The binder covers a surface of the SEC-C domain-containing protein from an Anaerolineales bacterium where helices, strands and loops meet. Aromatic and aliphatic side chains line the patch, and several arginines lie along its border.

Target sequence: MKPPEFCPCQSGQPYATCCQPYHDGQPIPHPLALMRARYSAFALNLPEFLMATTAPDNPGYRPDSRRWRQELRGYCRRTRFHGLTILKVEGGSKPDEGYVTFRARLISGGRDGSFTERSRFVRVDNRWLYHSGVLS

Starting minibinder, 64 residues: QISALIKLIASFFAGGFAEMKRVAKEALAKKGLSEAFEDFEDDDEDDEYYPDRLMELVFEAIEQ

Computed backbone of the complex, before any changes:
């Protein structure tokens, strides 16, 4: 697959200078950057990045990476992402916690599946991870 | 008002396939389709398209 000219996360920046460095292993500096990089990973079907940045206590966490990858690929096969709007960024009660509220725009199975979520991120061993989200 | 379809799609983003299954079970039960969910759960989880079958099942049920 060709790399996209503009980042799928809708930052307005090229992929190469926005999310690609994080997909290539550069440290992720804060929850907003992680949110954008995870959105782009869903849009680009990059299951390894999604698995590597999911907190172990998230319900979707699977120690069996083969099954987890299959689950991610199945979801991505049915889903076309076409927009992301960041609505709010908040700190948590501690420096190792943060929140991002966003609207994801997507088509799934030919139907509008767009949703708004307030996502919780946690820093563990100096790495930001996606922890959980609440649909709104 | 959040539709069952939106809840299904969003649940994977938040809690992966496990959360999507929980939401799907609830949605199918409200449609009287608990047996269809049970049949899905009996399918081979190692099948490459097992996750797709859950989404298809719920989409079909919602369209009916």
């Amino acid at each position: 697959m060709k790399p996209p000219e503009f980042c799928p996360c809708q930052s307005g920046q090229p992929y190469a200078t926005c999310c690609q460095p994080y997909h290539d292993g550069q440290p992720i500096p804060h929850p907003l950057a992680l949110m954008r990089a995870r959105y782009s990973a869903f849009a680009l079907n990059l299951p390894e990045f999604l698995m590597a940045t999911t907190a172990p206590d998230n319900p979707g966490y699977r120690p069996d990476s083969r099954r987890w990858r299959q689950e991610l690929r199945g979801y991505c096969r049915r889903t076309r992402f076409h927009g992301l709007t960041i609505l709010k960024v908040e700190g948590g009660s501690k420096p190792d916690e943060g929140y991002v509220t966003f609207r994801a725009r997507l088509i799934s199975g030919g139907r509008d599946g767009s949703f708004t979520e307030r996502s919780r991120f946690v820093r563990v061993d100096n790495r930001w991870l996606y922890h959980s989200g609440v649909l709104s | 008002q959040i539709s069952a379809l939106i809840k299904l799609i969003a649940s994977f983003f938040a809690g992966g396939f496990a959360e999507m299954k929980r939401v799907a079970k609830e949605a199918l039960a409200k449609k009287g389709l608990s047996e269809a969910f049970e049949d899905f759960e009996d399918d081979d989880e190692d099948d490459e398209y097992y996750p797709d079958r859950l989404m298809e099942l719920v989409f079909e049920a919602i369209e009916q």

Nothing here is measured: structures and outcomes alike are computational predictions. Each candidate carries mutations in the binder and is compared with the running best, initially the starting design.

The first candidate has leucine in place of Ala10 and methionine in place of both Phe12 and Phe17. In the binder's first helix, Ala10 touches target Phe115 and Leu135, while Phe12 nestles among target Phe42, Glu71, Leu72 and Tyr75; Phe17, in the second helix, also meets that glutamate. The candidate ranks far lower. It has no reliable placement on the target, so contacts cannot assign blame.

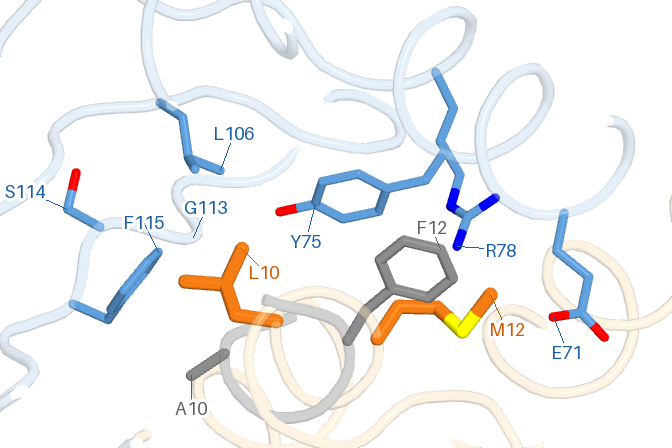
Methionine in place of Phe12 and leucine in place of Ala10, with target Glu71, Tyr75 and Phe115; old side chains are gray, new ones orange and target residues blue. Only one of the repeated predictions is pictured each time, with dashes for its possible hydrogen bonds; the text goes by what most predictions agree on, which may be fewer bonds.

Leucine in place of Ala10 returns, with tyrosine in place of both Phe17 and Asp52, a fourth-helix residue salt-bridged to target Arg77. This is predicted to bind much worse, again without a dependable pose. The shared leucine is a suspect, though both candidates also change Phe17.

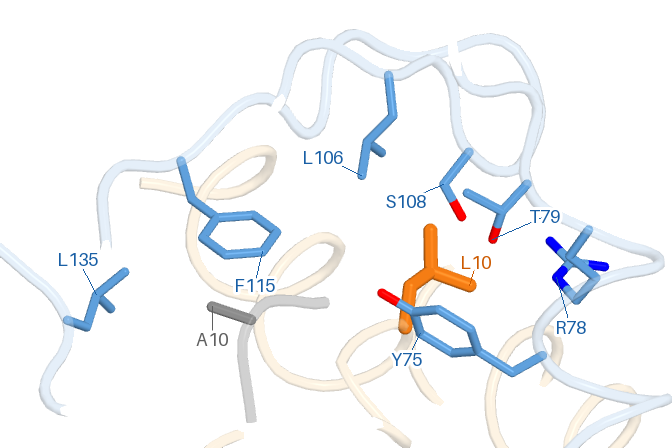
Leucine in place of Ala10, overlaid on the earlier pose, with target Phe115 and Leu135.

Next come threonine in place of Ala14 and valine in place of Pro51. Ala14 ends the first helix, touching target Gly133 and making a backbone hydrogen bond to target Asn58; Pro51, in the fourth helix, rests on target Glu71. The pair ranks better and is carried forward. Thr14 adds contacts with target Glu117 and Leu135, and Val51 reaches target Tyr75. Fuller packing at either position may explain the gain.

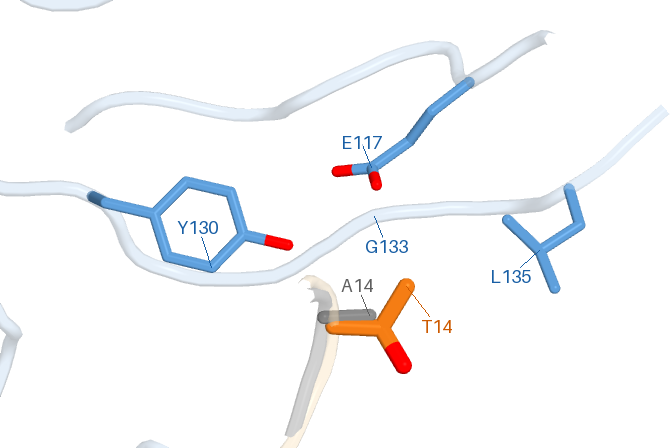
Threonine in place of Ala14, with target Glu117, Gly133 and Leu135.

Arginine in place of Phe13 is paired with leucine in place of Phe59. Phe13 sits among target Phe42, Tyr75, Phe81, Leu106 and Phe115, while Phe59, in the fourth helix, leans on target Arg111. The candidate ranks far worse. No convincing complex emerges, plausibly because burying a charge in so oily a pocket is costly.

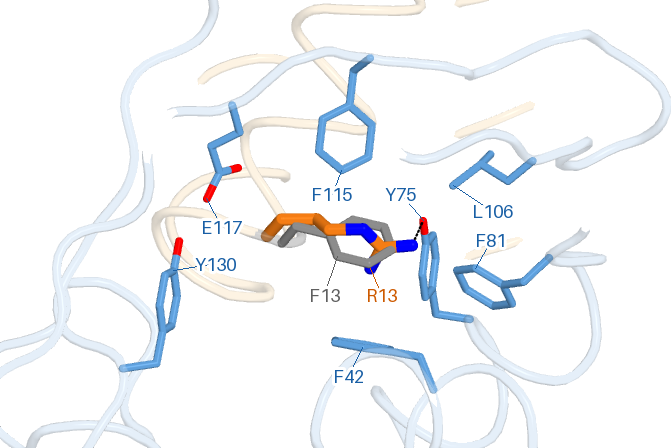
Arginine in place of Phe13, with target Phe42, Phe81 and Phe115.

Another candidate puts phenylalanine in place of Leu5, proline in place of Gly15 and lysine in place of Glu56. Leu5 touches target Arg111, the loop residue Gly15 hydrogen-bonds backbone to backbone with target Gly60, and Glu56 pairs with target Arg78 and Arg111. It ranks much lower, and its pose is uncertain. Proline restricts the backbone and lacks an amide hydrogen, and lysine would face like charges; either could hurt.

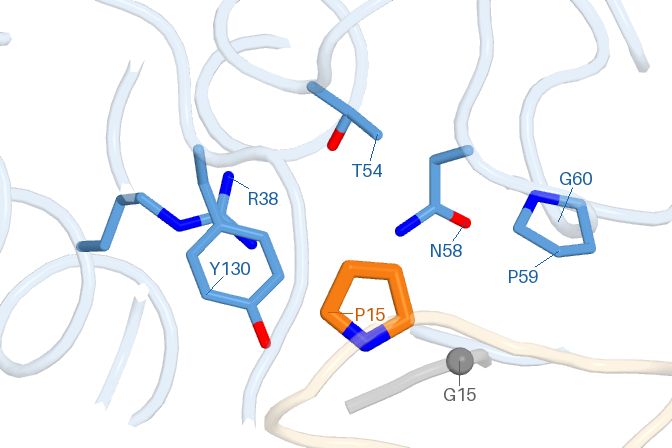
Proline in place of Gly15, with target Asn58, Pro59 and Gly60.

Isoleucine in place of Ala10, over target Phe115 and Leu135, accompanies tryptophan in place of Glu48, a loop residue with a backbone hydrogen bond to target Arg77. The result is predicted to bind far worse. Both positions keep their partners, but binder Ile2 loses target Leu135 and Ser136, and binder Ile9 loses target Gly113. Extra bulk at position 10 may displace the first helix.

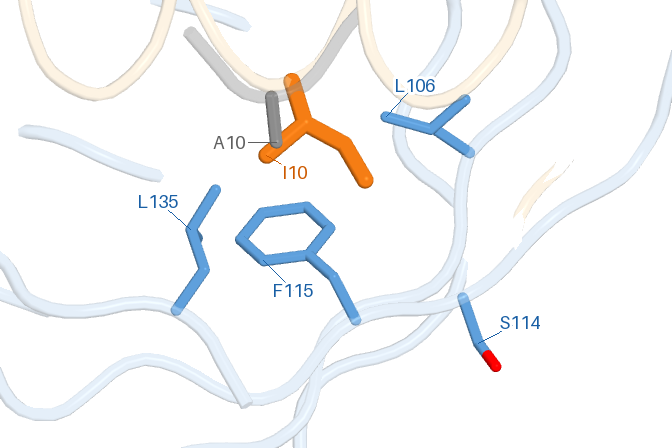
Isoleucine in place of Ala10, with target Phe115 and Leu135.

Arginine in place of Phe12 changes the ring lying against target Phe42, Leu72 and Tyr75, and tyrosine in place of Asp52 changes the acid now paired with target Arg78. This ranks far below the running best. No binding mode is clear; lost hydrophobic packing and lost charge pairing could each contribute.

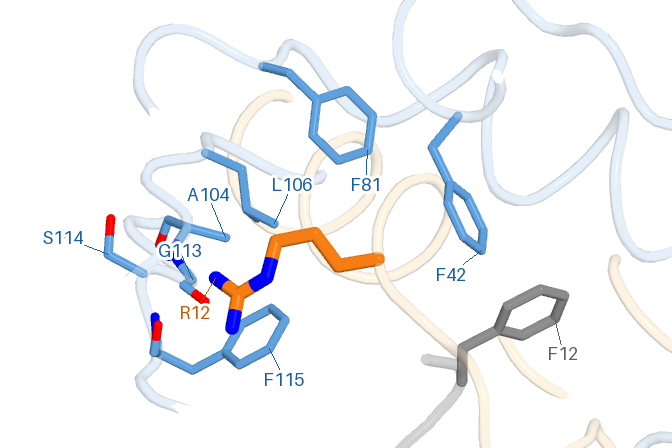
Arginine in place of Phe12, overlaid on the earlier pose, with target Phe42, Phe81 and Phe115.

The next mutations are threonine in place of Ile6, serine in place of Asp52 and aspartate in place of Glu56. Ile6 touches target Gly113, both acids pair with target Arg78, and Glu56 also reaches target Arg111. The candidate ranks about the same and is not kept. Thr6 only grazes the target, while Ser52 and Asp56 still engage Arg78. New hydrogen bonds from binder Asp42 and Tyr50 to target Arg67 may offset the losses.

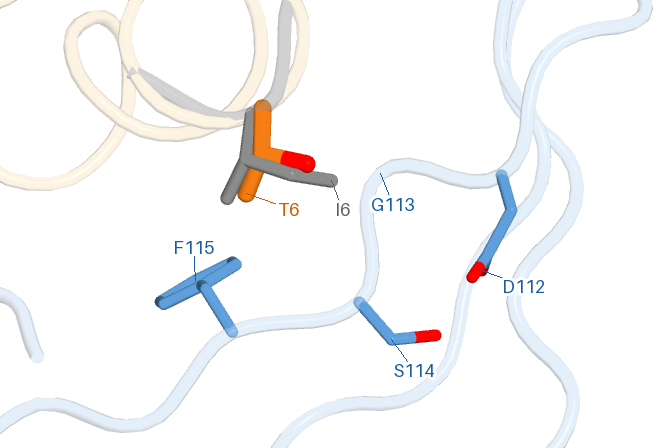
Threonine in place of Ile6, with target Asp112, Gly113 and Ser114.

Arginine in place of Ala10, facing target Phe115 and Leu135, comes with leucine in place of Phe59, facing target Arg111. It ranks much worse. Leu59 holds its contact, but Arg10 loses Leu135, and binder Phe13 and Thr14 lose target Leu106 and Glu117 respectively. A long, charged side chain probably seats the helix poorly.

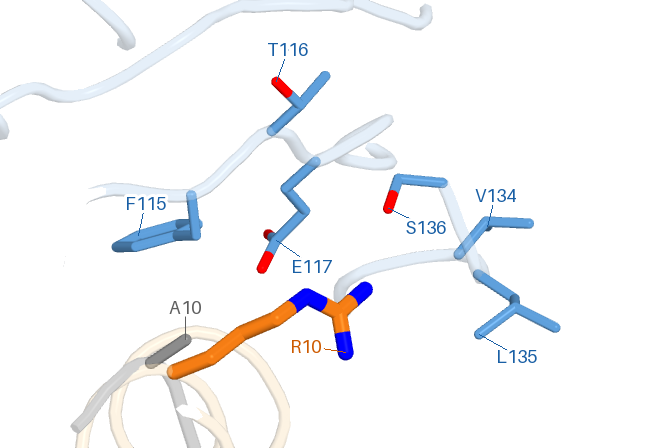
Arginine in place of Ala10, with target Phe115, Glu117 and Leu135.

Methionine in place of Ala10, on that same patch, joins tyrosine in place of Glu56, the partner of target Arg78 and Arg111. The candidate is predicted to bind much worse and finds no trustworthy pose. Even a flexible side chain may be too large at position 10, although removing the acid confounds that reading.

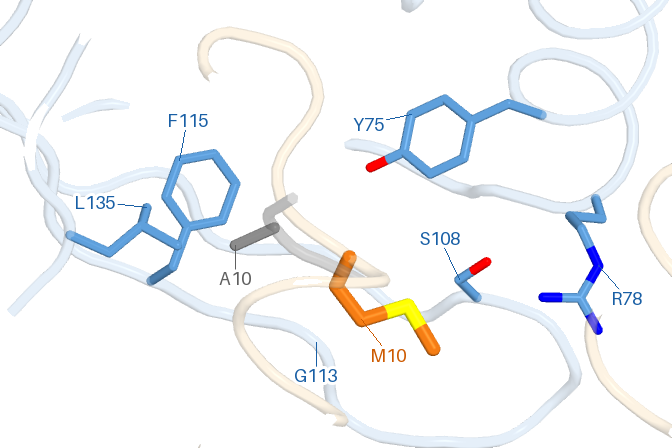
Methionine in place of Ala10, with target Phe115 and Leu135.

Leucine in place of Phe12 and tryptophan in place of Phe13 alter the rings that share target Phe42 and Tyr75, while leucine in place of Met55 alters a fourth-helix contact with target Tyr75 and Arg78. This ranks far lower. Leu12 loses target Phe42 and Glu71, and Leu55 loses Tyr75. Trp13 reaches target Met35 and Tyr39 but gives up Tyr75 and a backbone hydrogen bond to target Tyr130. Shape seems to matter as well as hydrophobicity.

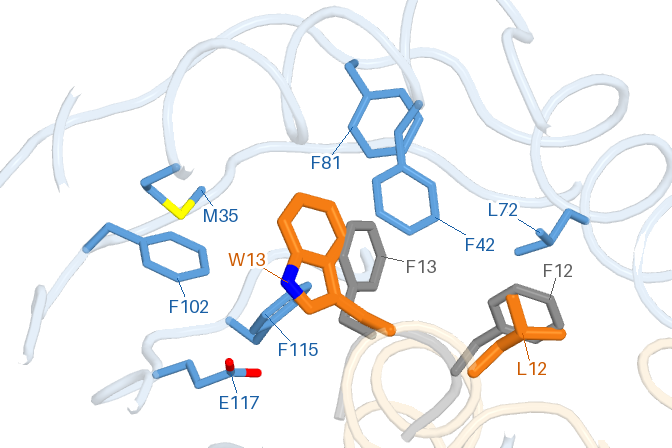
Tryptophan in place of Phe13 and leucine in place of Phe12, with target Met35, Phe42 and Leu72.

Then come leucine in place of Ile2, proline in place of Asp47 and glutamine in place of Met55. Ile2 touches target Leu135 and Ser136, the loop residue Asp47 makes a backbone hydrogen bond to target Gln70, and Met55 lies against target Tyr75 and Arg78. The candidate ranks higher and becomes the running best. Leu2 keeps the same partners, Pro47 rests on target Arg67 and Gln70, and Gln55 hydrogen-bonds to target Arg78 and Ser108. Those bonds and a stiffer loop may both help.

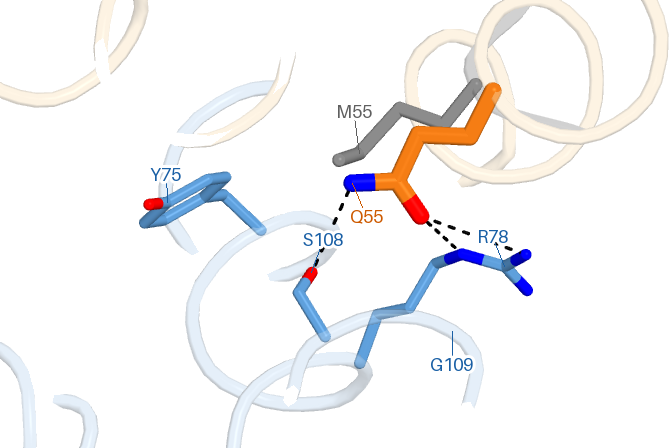
Glutamine in place of Met55, with target Tyr75, Arg78 and Ser108.

Glycine in place of Phe17, glutamate in place of Tyr50 and tyrosine in place of Phe59 follow. Phe17 touches target Glu71, Tyr50 brushes target Arg67 and Glu71, and Phe59 covers target Gly109 and Arg111. The combination ranks worse. Gly17 scarcely reaches Glu71, and Glu50 pairs with Arg67 but sits near Glu71's like charge. Tyr59 loses Gly109, and binder Glu63 loses its salt bridge to Arg111. These costs probably add up.

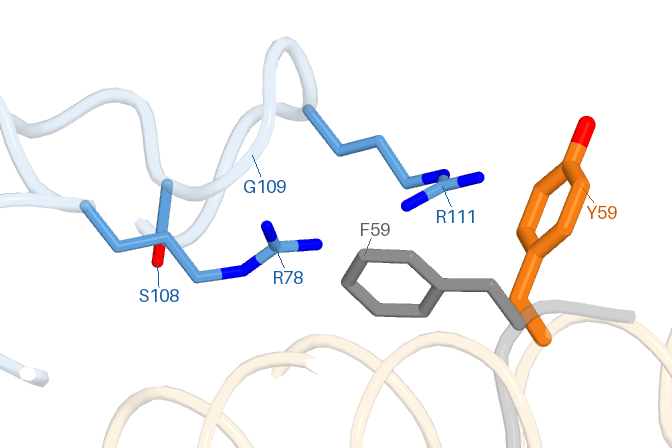
Tyrosine in place of Phe59, with target Gly109 and Arg111.

Asparagine in place of Gly15, the backbone partner of target Gly60, is combined with leucine in place of Lys21, which has no persistent target contact. It is predicted to bind far worse. Asn15 keeps the backbone bond and adds target Asn58 and Pro59, but binder Phe12 loses target Phe42 and binder Thr14 loses target Gly133. A side chain here may shift the helix, though Leu21 could act through the binder's fold.

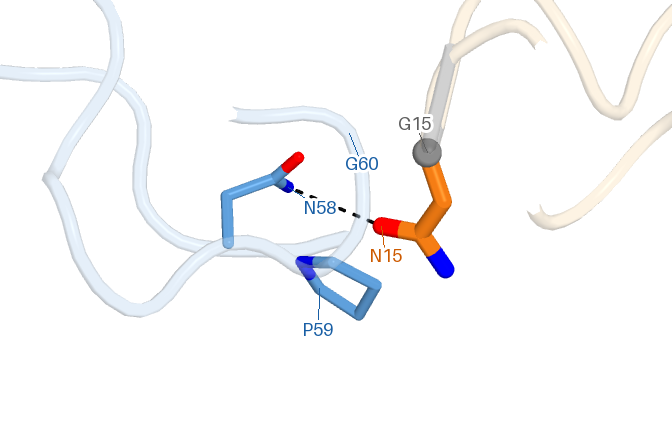
Asparagine in place of Gly15, with target Asn58, Pro59 and Gly60.

Another candidate has tryptophan in place of Leu2, isoleucine in place of Thr14 and aspartate in place of Glu63. Leu2 touches target Leu135 and Ser136, Thr14 fits against target Glu117, Gly133 and Leu135, and Glu63 pairs with target Arg111. It ranks about level with the running best, which stays. All these contacts persist, suggesting that Thr14's branched shape matters more than its hydroxyl.

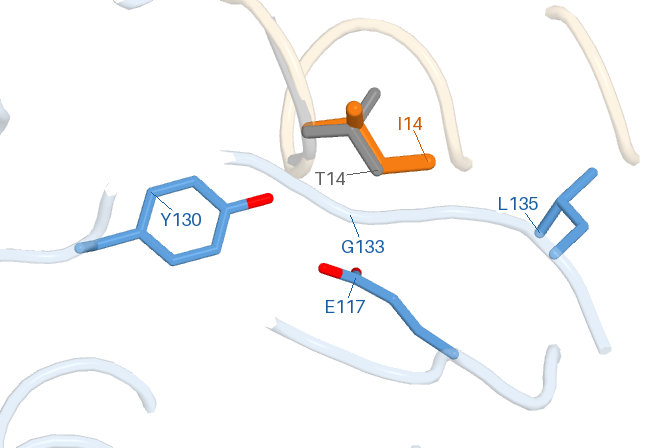
Isoleucine in place of Thr14, with target Glu117, Gly133 and Leu135.

Phenylalanine in place of Gly15, opposite target Gly60, accompanies aspartate in place of Glu48, which touches target Arg73 and pairs with target Arg77. This ranks lower. Phe15 gains target Asn58, Pro59 and Ser132, yet binder Phe12 again loses target Phe42, and Asp48 trades its salt bridge for hydrogen bonds. Either loss might outweigh the added packing.

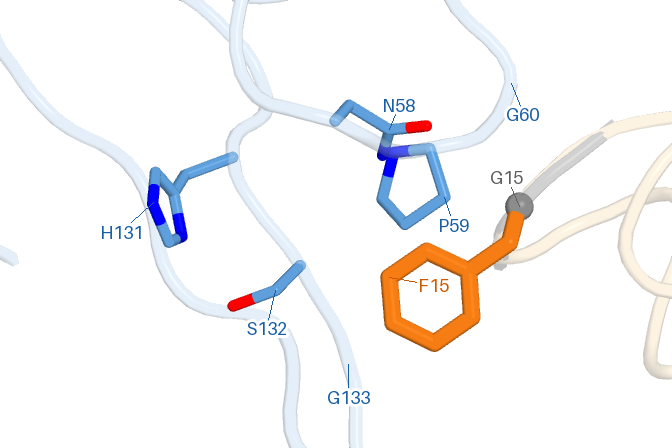
Phenylalanine in place of Gly15, with target Asn58, Pro59 and Ser132.

Glutamate goes in place of both Thr14, beside target Glu117, and Pro47, against target Arg67 and Gln70. The candidate ranks much worse and has no well-defined pose. Repulsion from Glu117 is a plausible cause, perhaps compounded by a looser loop.

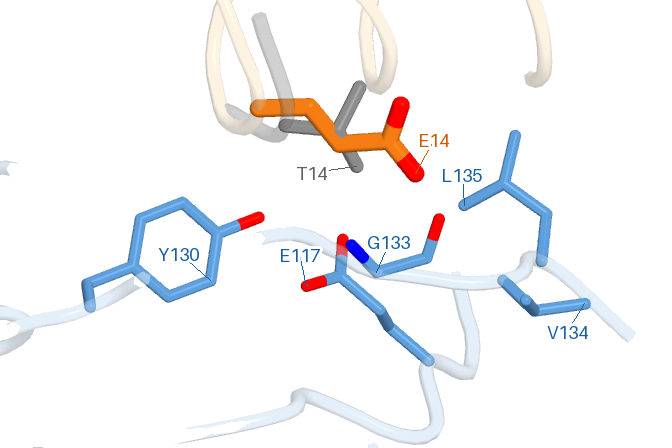
Glutamate in place of Thr14, with target Glu117, Tyr130 and Leu135.

Asparagine in place of Phe12, amid target Phe42, Glu71, Leu72 and Tyr75, comes with proline in place of Glu63, the partner of target Arg111. It is predicted to bind far worse. Asn12 retains only Tyr75, and Pro63 makes no lasting contact. The vacated hydrophobic space is a likely cost, alongside the missing salt bridge.

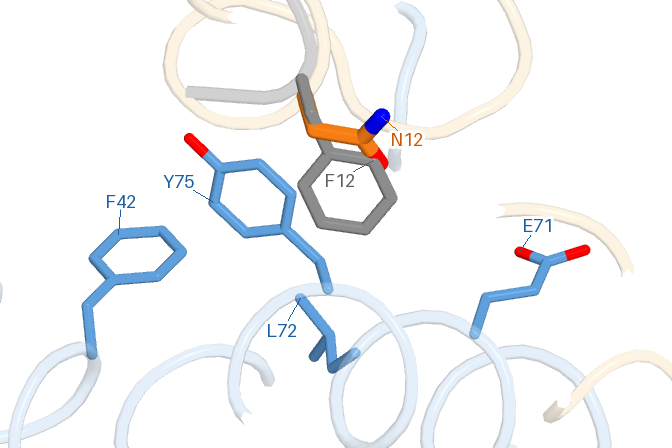
Asparagine in place of Phe12, with target Phe42, Leu72 and Tyr75.

The best design overall carries Leu2, Thr14, Pro47, Val51 and Gln55. It ranks far better than the start, and its interface is predicted with confidence.

Final sequence: QLSALIKLIASFFTGGFAEMKRVAKEALAKKGLSEAFEDFEDDDEDPEYYVDRLQELVFEAIEQ

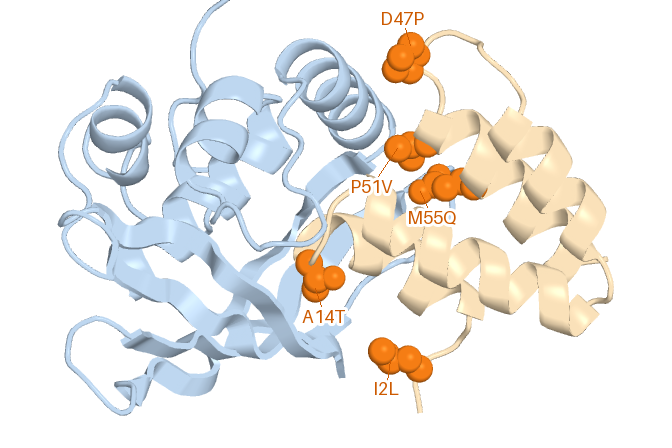
The final complex, with the target pale blue, the binder pale orange and side chains that differ from the start as orange spheres.

Because mutations always come in groups, the preferences at single positions are inferences. The predictions favor a first helix anchored by phenylalanines: binder Phe12 against target Phe42, Leu72 and Tyr75, and binder Phe13 among target Phe42, Phe81, Phe102 and Phe115. Around them, they favor a small alanine at binder position 10, an uncharged, branched threonine or isoleucine at 14, and glycine at 15, where the backbones meet.

Along the border, the predictions favor acids at binder positions 48, 56 and 63, facing target Arg77, Arg78 and Arg111, together with a hydrogen-bonding glutamine at 55 and packing from binder Phe17, Pro47, Val51 and Phe59. Binder positions 2 and 6 appear more tolerant, and 52 can be aspartate or serine. The changes they disfavor are bulk at 10, replacement of either anchoring phenylalanine, negative charge at 14 and a side chain at 15, even one that adds contacts.